The surface that the binder covered, on a DUF1203 domain-containing protein from an unclassified Sphingomonas, ran from a largely hydrophobic helical patch, across a polar loop, to strands bearing aromatic and charged side chains. The binder was a nanobody of 116 residues. All structures and binding outcomes here were predicted by computation, and none was measured in an assay.

The target sequence was: MAFRILGLDPAPFRPLFRLSQNELVACGARRCIVDAMPGYPDRIALRDLAVGETAILINYTHQPADTAYRASHAIFVGETSSHRADMVDAIPEALRRRPISLRAFDGRGEMTDAALSDGAVLQAAIERLFADPAVAYLHAHYAVRGCYAARIERATADLLNDGAD

The starting design was: EVQLVESGGGLVQAGGSLRLFCAASGFTVRNYNMAWLRQAPGKRREWVALILDIGVIVYADSVKDRFTISRDNAKNTVSLQMNSLKPEDTAIYFCARQFSARYDLWGQGTQVTVSS

Predicted starting complex, target first:
Amino acid sequence: MAFRILGLDPAPFRPLFRLSQNELVACGARRCIVDAMPGYPDRIALRDLAVGETAILINYTHQPADTAYRASHAIFVGETSSHRADMVDAIPEALRRRPISLRAFDGRGEMTDAALSDGAVLQAAIERLFADPAVAYLHAHYAVRGCYAARIERATADLLNDGAD
Amino acid sequence: EVQLVESGGGLVQAGGSLRLFCAASGFTVRNYNMAWLRQAPGKRREWVALILDIGVIVYADSVKDRFTISRDNAKNTVSLQMNSLKPEDTAIYFCARQFSARYDLWGQGTQVTVSS
Repeated sequence: MAFRILGLDPAPFRPLFRLSQNELVACGARRCIVDAMPGYPDRIALRDLAVGETAILINYTHQPADTAYRASHAIFVGETSSHRADMVDAIPEALRRRPISLRAFDGRGEMTDAALSDGAVLQAAIERLFADPAVAYLHAHYAVRGCYAARIERATADLLNDGAD
Repeated sequence: EVQLVESGGGLVQAGGSLRLFCAASGFTVRNYNMAWLRQAPGKRREWVALILDIGVIVYADSVKDRFTISRDNAKNTVSLQMNSLKPEDTAIYFCARQFSARYDLWGQGTQVTVSS
């Protein structure tokens, strides 16, 4: 079966890069200048940001469902990340480099299964979890710090339904 | 049943104002990032405004300072106040719920037509 790995839509994040220091602090965010590579995995393009690039660190509610699994994490989004990742049957480099915690959810947002996998061989774990028809989608988390990385779907999902640039 | 229903669209002259409403049922809008998007004739659907569950509000450059998104948690609604309307704002306007990397729930859309 085919799968797709999705980054975040960049459009709503672009205005944040024009906010003042006080405005960013008011929403619990901060501007960072990237000082190591790897070290700043961007959630839009699912790449490691290069030294000298600007990122924003912001709390993002990646699992908003009204269940015990409602969750948020700090994420990086890069200023120059103009194109969201949408990779079919391929693992983005930022995930490939790292150990990944996969979390499987049903349509109500209840966690039904999980797997820990090296990112370089993540495809096998994705396919195993999707063998269960109750699984509606997966979330990938970077296992060391636990931060949300990406959404994973069966490749039948149509990104065009989002409508946004 | 989980759904979004838009209302408030119509015909308005350039320079005028209009307020759109989005009523949610089956979930609590406060817990989600909520967005307005629009689709003009012959164009791709584009993002207009987003309100994050944590209260952060962002706008597309084309509507900044003219449009205001707001959330009424007691009524479980999201609204879009549109001021200083231009013919270029003519579109079908959609309310959408954001879930991780996608909009997983959409309203039917409401037509806004701005005459010159």

Residues were numbered sequentially along each chain, without an antibody numbering scheme. At the start, the binder's CDR1 lay against target Pro64 and Arg70. CDR2 reached from the helical patch at target Pro12, Pro15 and Leu16 to Thr61, while CDR3 met the strands around target His139, Arg151 and Glu153. Each mutant was made from the running best, initially this design, and compared with it.

The first mutant changed binder Tyr32 to Arg and Tyr59 to Asp, and the predicted result was a loss of binding. Tyr32 in CDR1 had rested on target Pro64, and Tyr59 in CDR2 had grazed target Pro15. The mutant could not be placed reliably on the target. Charges may have been poor partners for the nonpolar proline rings, but the two changes could not be judged separately, and neither was kept.

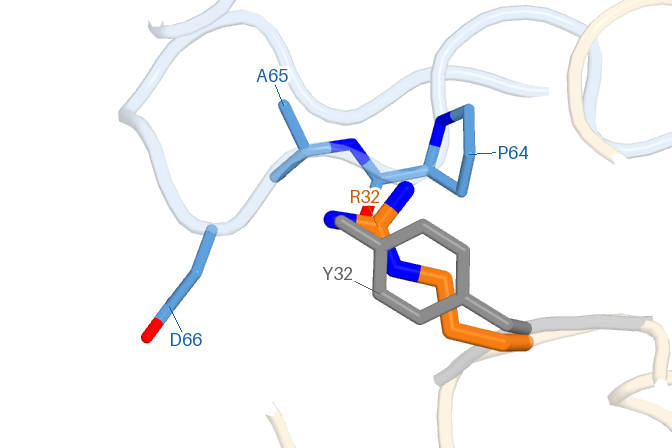
Tyr32 to Arg, laid onto the earlier pose near target Pro64, Ala65 and Asp66, with the old side chain gray, the new one orange and the target's residues blue. Each close-up shows one of several predicted models, with close polar atoms joined by dashes; the text counts only contacts that most of the models share.

The mutant with Phe99 to Ser in CDR3 was judged about equivalent to the running best in predicted binding. The phenyl ring had lain against target Gln63, Pro64 and Tyr137. The small, polar serine kept only Pro64, and binder Val58 lost touch with target Leu16. The ring's extra contacts apparently added little in this design, but with no gain, Phe99 stayed.

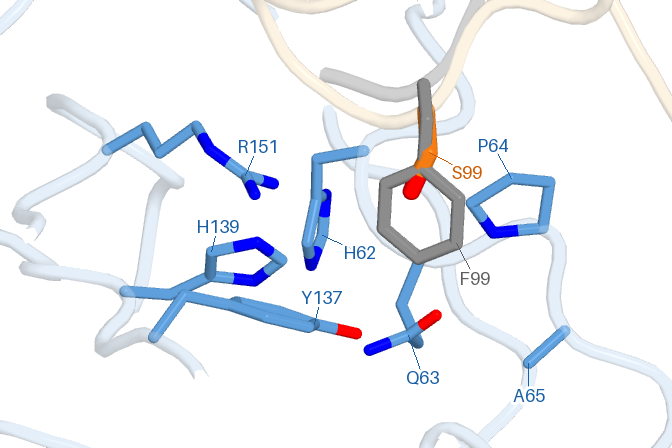
Phe99 to Ser, with target Gln63, Pro64, Tyr137 and His139.

Carrying Tyr32 to Ile and Tyr59 to Phe, the binder was expected to bind worse than the running best. The tyrosines had met target Pro64 and, faintly, Pro15, and no dependable complex emerged without them. Both replacements were nonpolar, so added charge could not explain this loss. The ring at 32 or the hydroxyl at 59 may have mattered, and both tyrosines were retained.

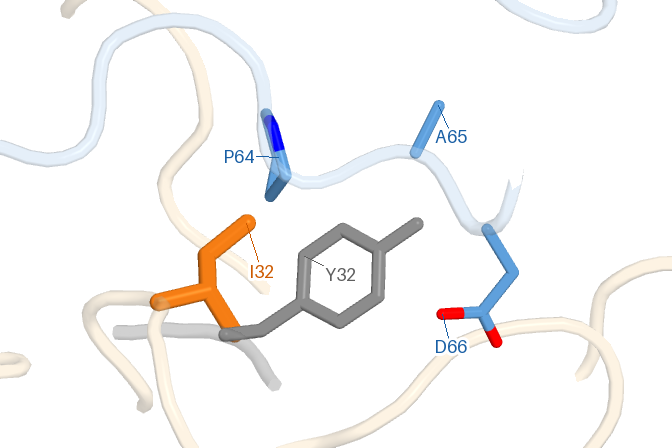
Tyr32 to Ile, beside target Pro64, Ala65 and Asp66.

With Leu50 to Tyr and Val58 to Ile, both in CDR2, modelled binding strength seemed higher than for the running best. Tyr50 sat on target Pro12 as the leucine had, while Ile58 kept target Pro15 and Leu16 but left Pro12. Binder Ser100 also settled against target His139. Aromatic rings stack well on proline, which offered a plausible reason, although neither change was tested alone. Both were carried forward.

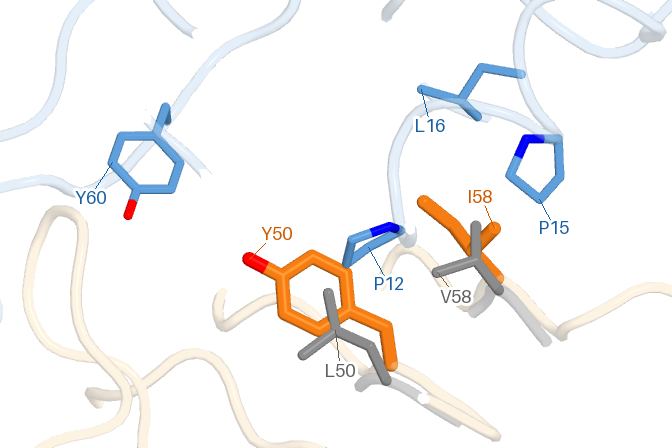
Leu50 to Tyr and Val58 to Ile, with target Pro12, Pro15, Leu16 and Tyr60.

The computed outcome of Leu52 to Ile with Ser100 to Ala was a large loss of binding. Leu52 in CDR2 had made no steady target contact. Ser100 in CDR3 had hydrogen-bonded to target His139 and Arg151 and, through its backbone, to target Tyr60. The mutant's position was uncertain. Removing the serine hydroxyl was a likely cause, though the isoleucine could also have disturbed CDR2, and the pair was dropped.

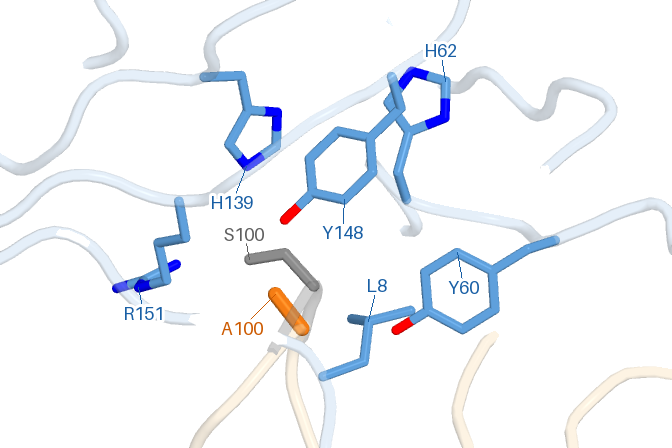
Ser100 to Ala, among target Tyr60, His139, Tyr148 and Arg151.

Next came Ala101 to Gly in CDR3: predicted binding deteriorated sharply versus the running best. Alanine had touched target Leu6 and Arg151, with its backbone hydrogen-bonded to target Arg84, and the mutant found no convincing fit. Glycine removes a methyl group and loosens the backbone, which this particular design may have been unable to afford. The running best kept its alanine.

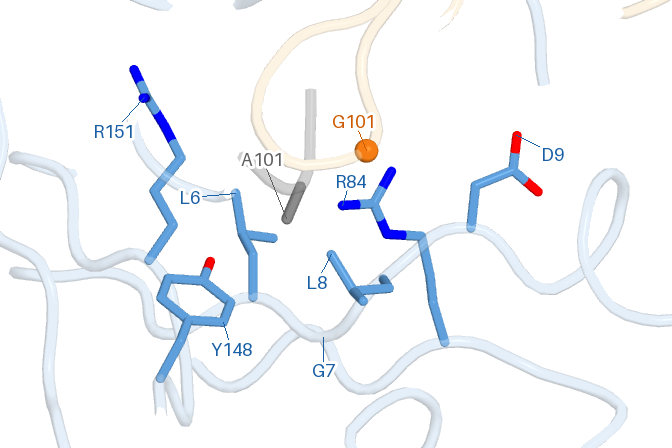
Ala101 to Gly, near target Leu6, Arg84 and Arg151.

When the binder took on Tyr50 to Glu and Asp53 to Ile, the result was a large predicted loss. In CDR2, Tyr50 had covered target Pro12, while Asp53 had formed a hydrogen bond to target Thr61 and a salt bridge with target Arg70. No trustworthy new contacts could be read. Putting a charge beside proline and a hydrocarbon beside polar partners plausibly mismatched both sites, and both changes were discarded.

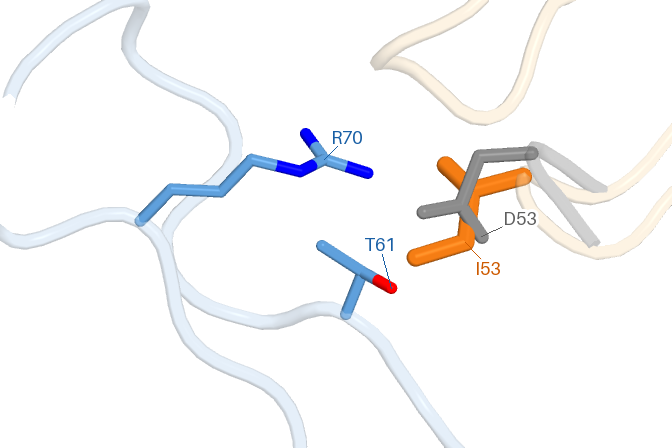
Asp53 to Ile, laid onto the earlier pose beside target Thr61 and Arg70.

The mutant with Asn33 to Ile in CDR1 was judged far better than the running best in predicted binding. Asparagine had only brushed target Tyr60 and Thr61, whereas isoleucine nestled against target Pro12, Phe13 and Tyr60. Nearby, binder Thr28 gained a hydrogen bond to target Asp66, and binder Asn31 gained one to the backbone of target Pro64. Some packing by binder Trp47 and Ser100 was lost.

Because this change came alone, the gain belonged to it. A branched hydrocarbon probably suited that cluster of rings better than a polar amide, which is costly to take out of water, and it may have helped seat the rest of CDR1. Ile33 joined the running best.

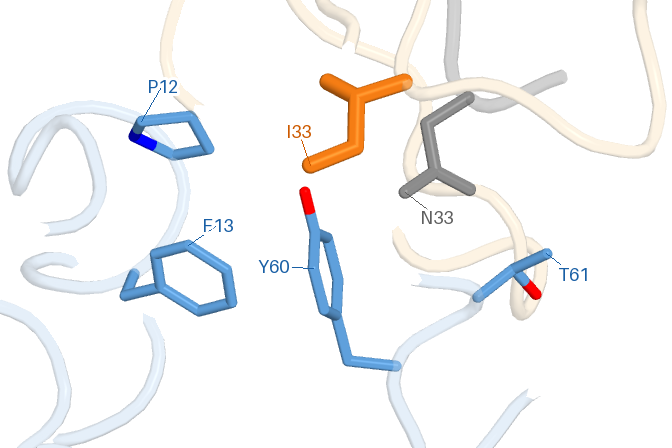
Asn33 to Ile, with target Pro12, Phe13, Tyr60 and Thr61.

Carrying Tyr32 to Ile and Arg102 to Asp, the binder was predicted to bind far worse. Tyr32 had leaned on target Pro64. Arg102 in CDR3 had touched target Leu6 and formed a salt bridge with target Glu153, despite lying near target Arg4 and Arg151. The mutant had no reliable placement. Aspartate may have been repelled by Glu153, but Ile32 had also appeared in an earlier loss, so the cause stayed open. Neither was adopted.

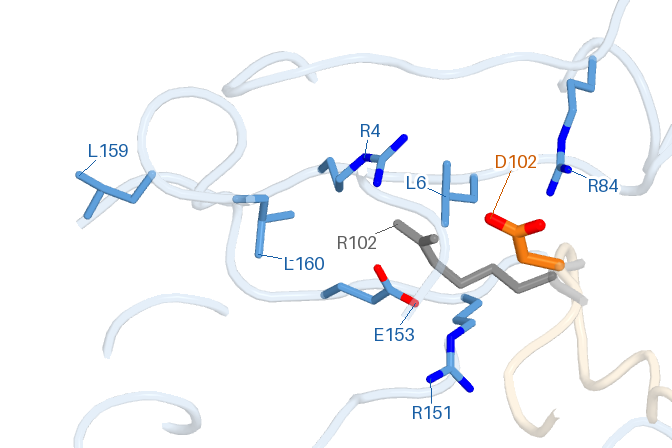
Arg102 to Asp, among target Arg4, Leu6, Arg151 and Glu153.

With Phe27 to Tyr and Asn31 to Ile in CDR1, computed binding strength seemed far lower than for the running best. Phe27 had scarcely reached target Asp66, while Asn31 had lain on target Pro64 and hydrogen-bonded to its backbone. An isoleucine side chain cannot make that bond, which may have contributed, though the mutant complex was too uncertain to show it. Both changes were set aside.

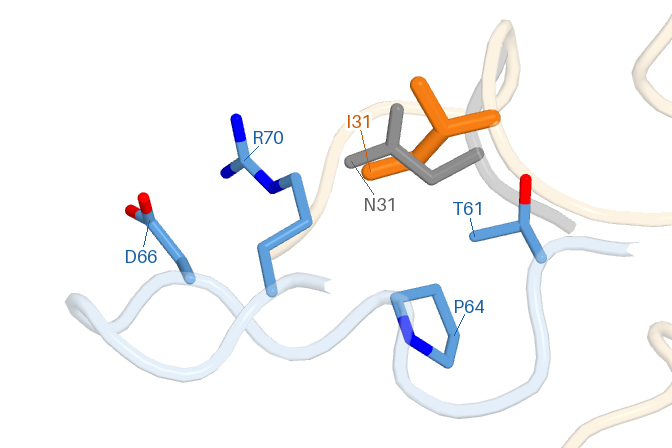
Asn31 to Ile, near target Thr61, Pro64, Asp66 and Arg70.

The outcome of Thr28 to Tyr with Tyr50 to Val was a large loss of modelled binding. Thr28 had hydrogen-bonded to target Asp66, and Tyr50 had spread over target Ala11 and Pro12. No clear binding arrangement remained. Valine may have been too short to cover the helix, or tyrosine too bulky at 28, and the running best was unchanged.

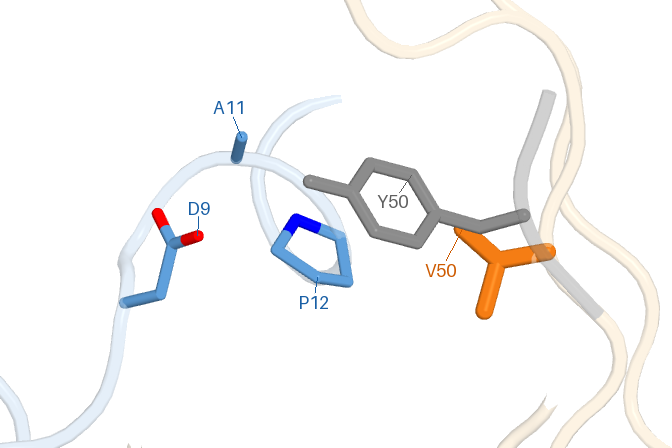
Tyr50 to Val, beside target Asp9, Ala11 and Pro12.

Then came Tyr50 to Met with Val56 to Phe: expected binding fell steeply. In CDR2, Tyr50 had covered target Ala11 and Pro12, and Val56 had fitted against target Leu16 and Cys27. The mutant could not be positioned with confidence. Both new side chains were hydrophobic, which suggested that shape mattered here as well as nonpolar character. Neither was kept.

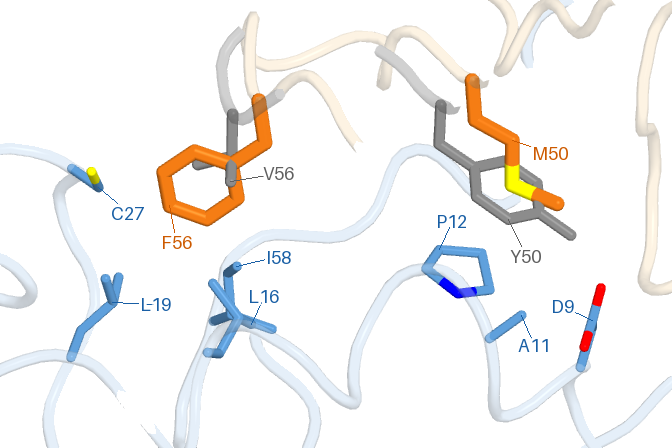
Tyr50 to Met and Val56 to Phe, with target Ala11, Pro12, Leu16 and Cys27.

When the binder took on Ile58 to Ala and Ala101 to Gly, the predicted result was an improvement in binding. Ala58 kept target Pro15 but gave up Pro12, and Gly101 lost the alanine's contact with target Leu8 but kept the backbone bond to target Arg84. Binder Tyr50 gained a hydrogen bond to target Asp9, and binder Leu52 reached target Phe13. Meanwhile, binder Phe99 left target Gln63, and binder Ser100 lost its hydrogen bond to target Arg151.

The same glycine had caused a large predicted loss earlier, without Ile33 or Ala58, so its effect apparently depended on the rest of the binder. The smaller side chains may here have let CDR2 settle better on the helical patch. Both changes were carried forward.

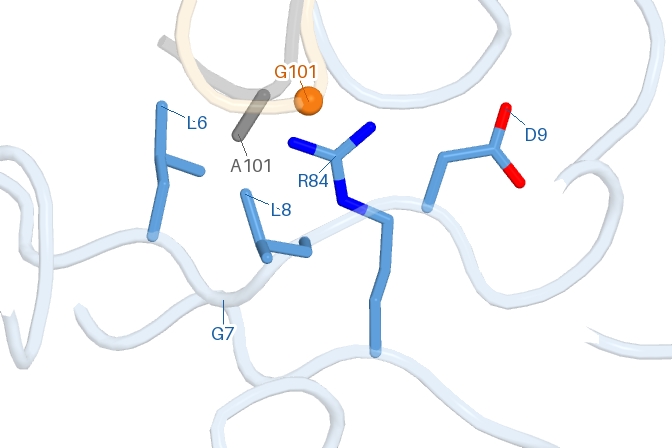
Ala101 to Gly, with target Leu6, Leu8, Asp9 and Arg84.

The mutant with Thr28 to Gln and Arg102 to Thr was judged about level with the running best in computed binding. Gln28 only skimmed target Asp66, where threonine had made a hydrogen bond, and binder Asn31 lost its bonds to target Pro64 and Asp66. Thr102 traded the salt bridge with target Glu153 for a hydrogen bond to target Arg84. Relief from repulsion by target Arg4 and Arg151 may have offset the losses. The running best stayed as it was.

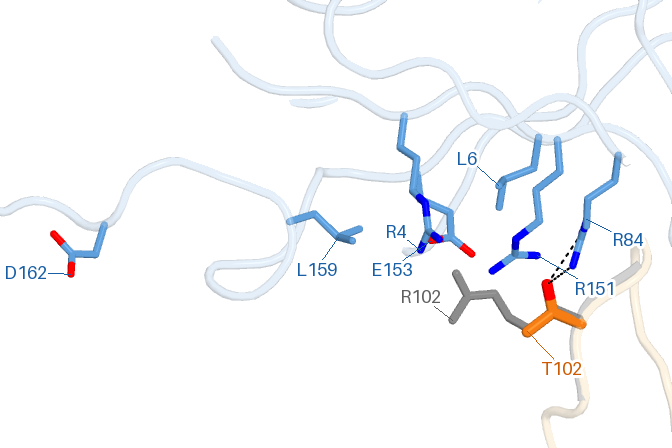
Arg102 to Thr, among target Arg4, Arg84, Arg151 and Glu153.

Carrying Gly101 to Leu and Tyr103 to Leu in CDR3, the binder was expected to bind far worse. Gly101 had held target Arg84 through its backbone, while Tyr103 had made only glancing contact with target Asp9, Asp162 and Ala164. No credible complex was obtained. Leucine may have crowded position 101, or Tyr103 may have supported the loop's shape, and the pair was rejected.

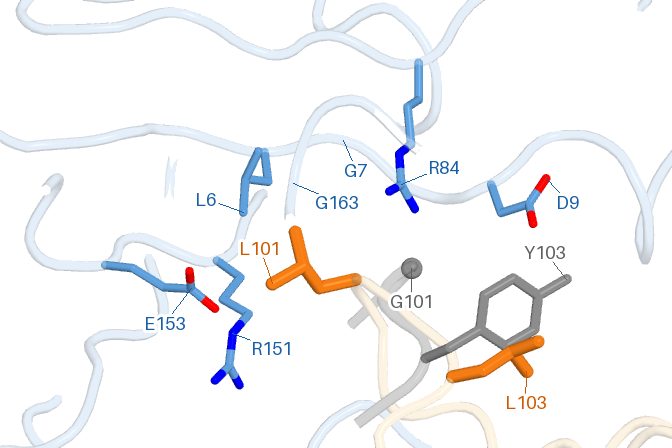
Gly101 to Leu and Tyr103 to Leu, near target Leu6, Asp9, Arg84 and Arg151.

With Tyr50 to His, predicted binding strength seemed lower than for the running best. Histidine stayed on target Pro12 and hydrogen-bonded to its backbone, but lost the tyrosine's bond to target Asp9 and its contact with target Ala11. Binder Trp47 also left Ala11, and binder Asn31 lost its bond to target Asp66. The smaller ring probably could not cover the helix and reach Asp9 at once, so Tyr50 remained.

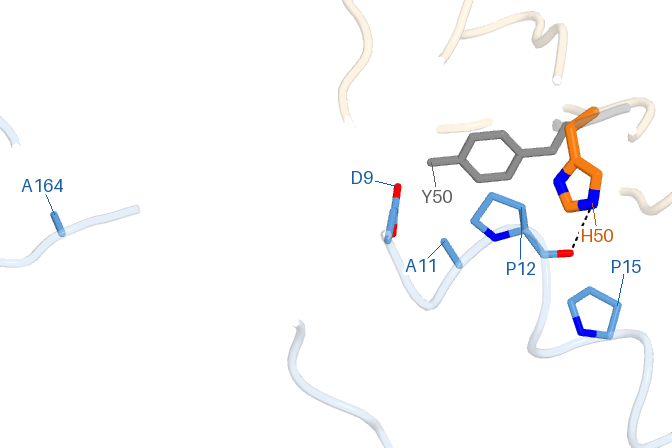
Tyr50 to His, with target Asp9, Ala11, Pro12 and Pro15.

The best design overall differed from the start by Asn33 to Ile, Leu50 to Tyr, Val58 to Ala and Ala101 to Gly. It was predicted to bind far better than the starting design, and its interface was modelled with confidence.

Its sequence was: EVQLVESGGGLVQAGGSLRLFCAASGFTVRNYIMAWLRQAPGKRREWVAYILDIGVIAYADSVKDRFTISRDNAKNTVSLQMNSLKPEDTAIYFCARQFSGRYDLWGQGTQVTVSS

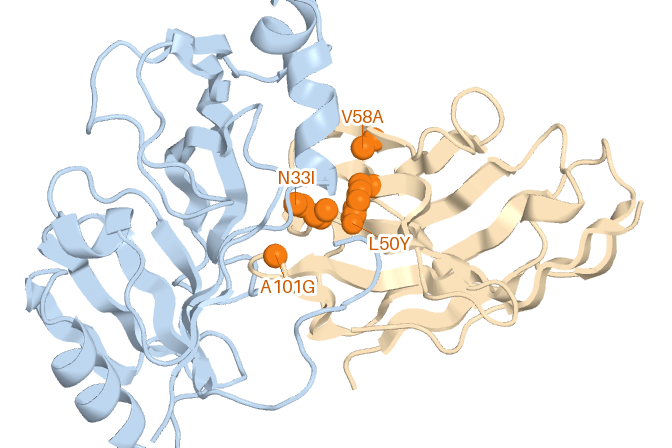
The whole final complex, with the target pale blue, the binder pale orange and the side chains that differ from the start as orange spheres.

Above all, the predictions favored well-shaped nonpolar cover for the target's helical patch. That meant isoleucine at binder position 33 against target Pro12 and Phe13, and tyrosine at 50 lying on Pro12 while bonding to target Asp9, with binder Leu52, Val56 and a small residue at 58 alongside. Around this patch, the best design kept polar side chains at 28, 31 and 53 for hydrogen bonds to target Asp66, Pro64 and Thr61, along with Tyr32 and Ser100, although these were only ever changed in pairs. Position 101 suited a small residue with its backbone bonded to target Arg84, the choice of alanine or glycine depending on context.

Serine at 99 was tolerated, as was threonine at 102 together with glutamine at 28. The predictions disfavored every replacement tried for Tyr50, and the combinations that removed Tyr32, put nonpolar side chains at 31, 53 or 100, put bulky ones at 28, 56 or 101, or set an acid at 102 near target Glu153.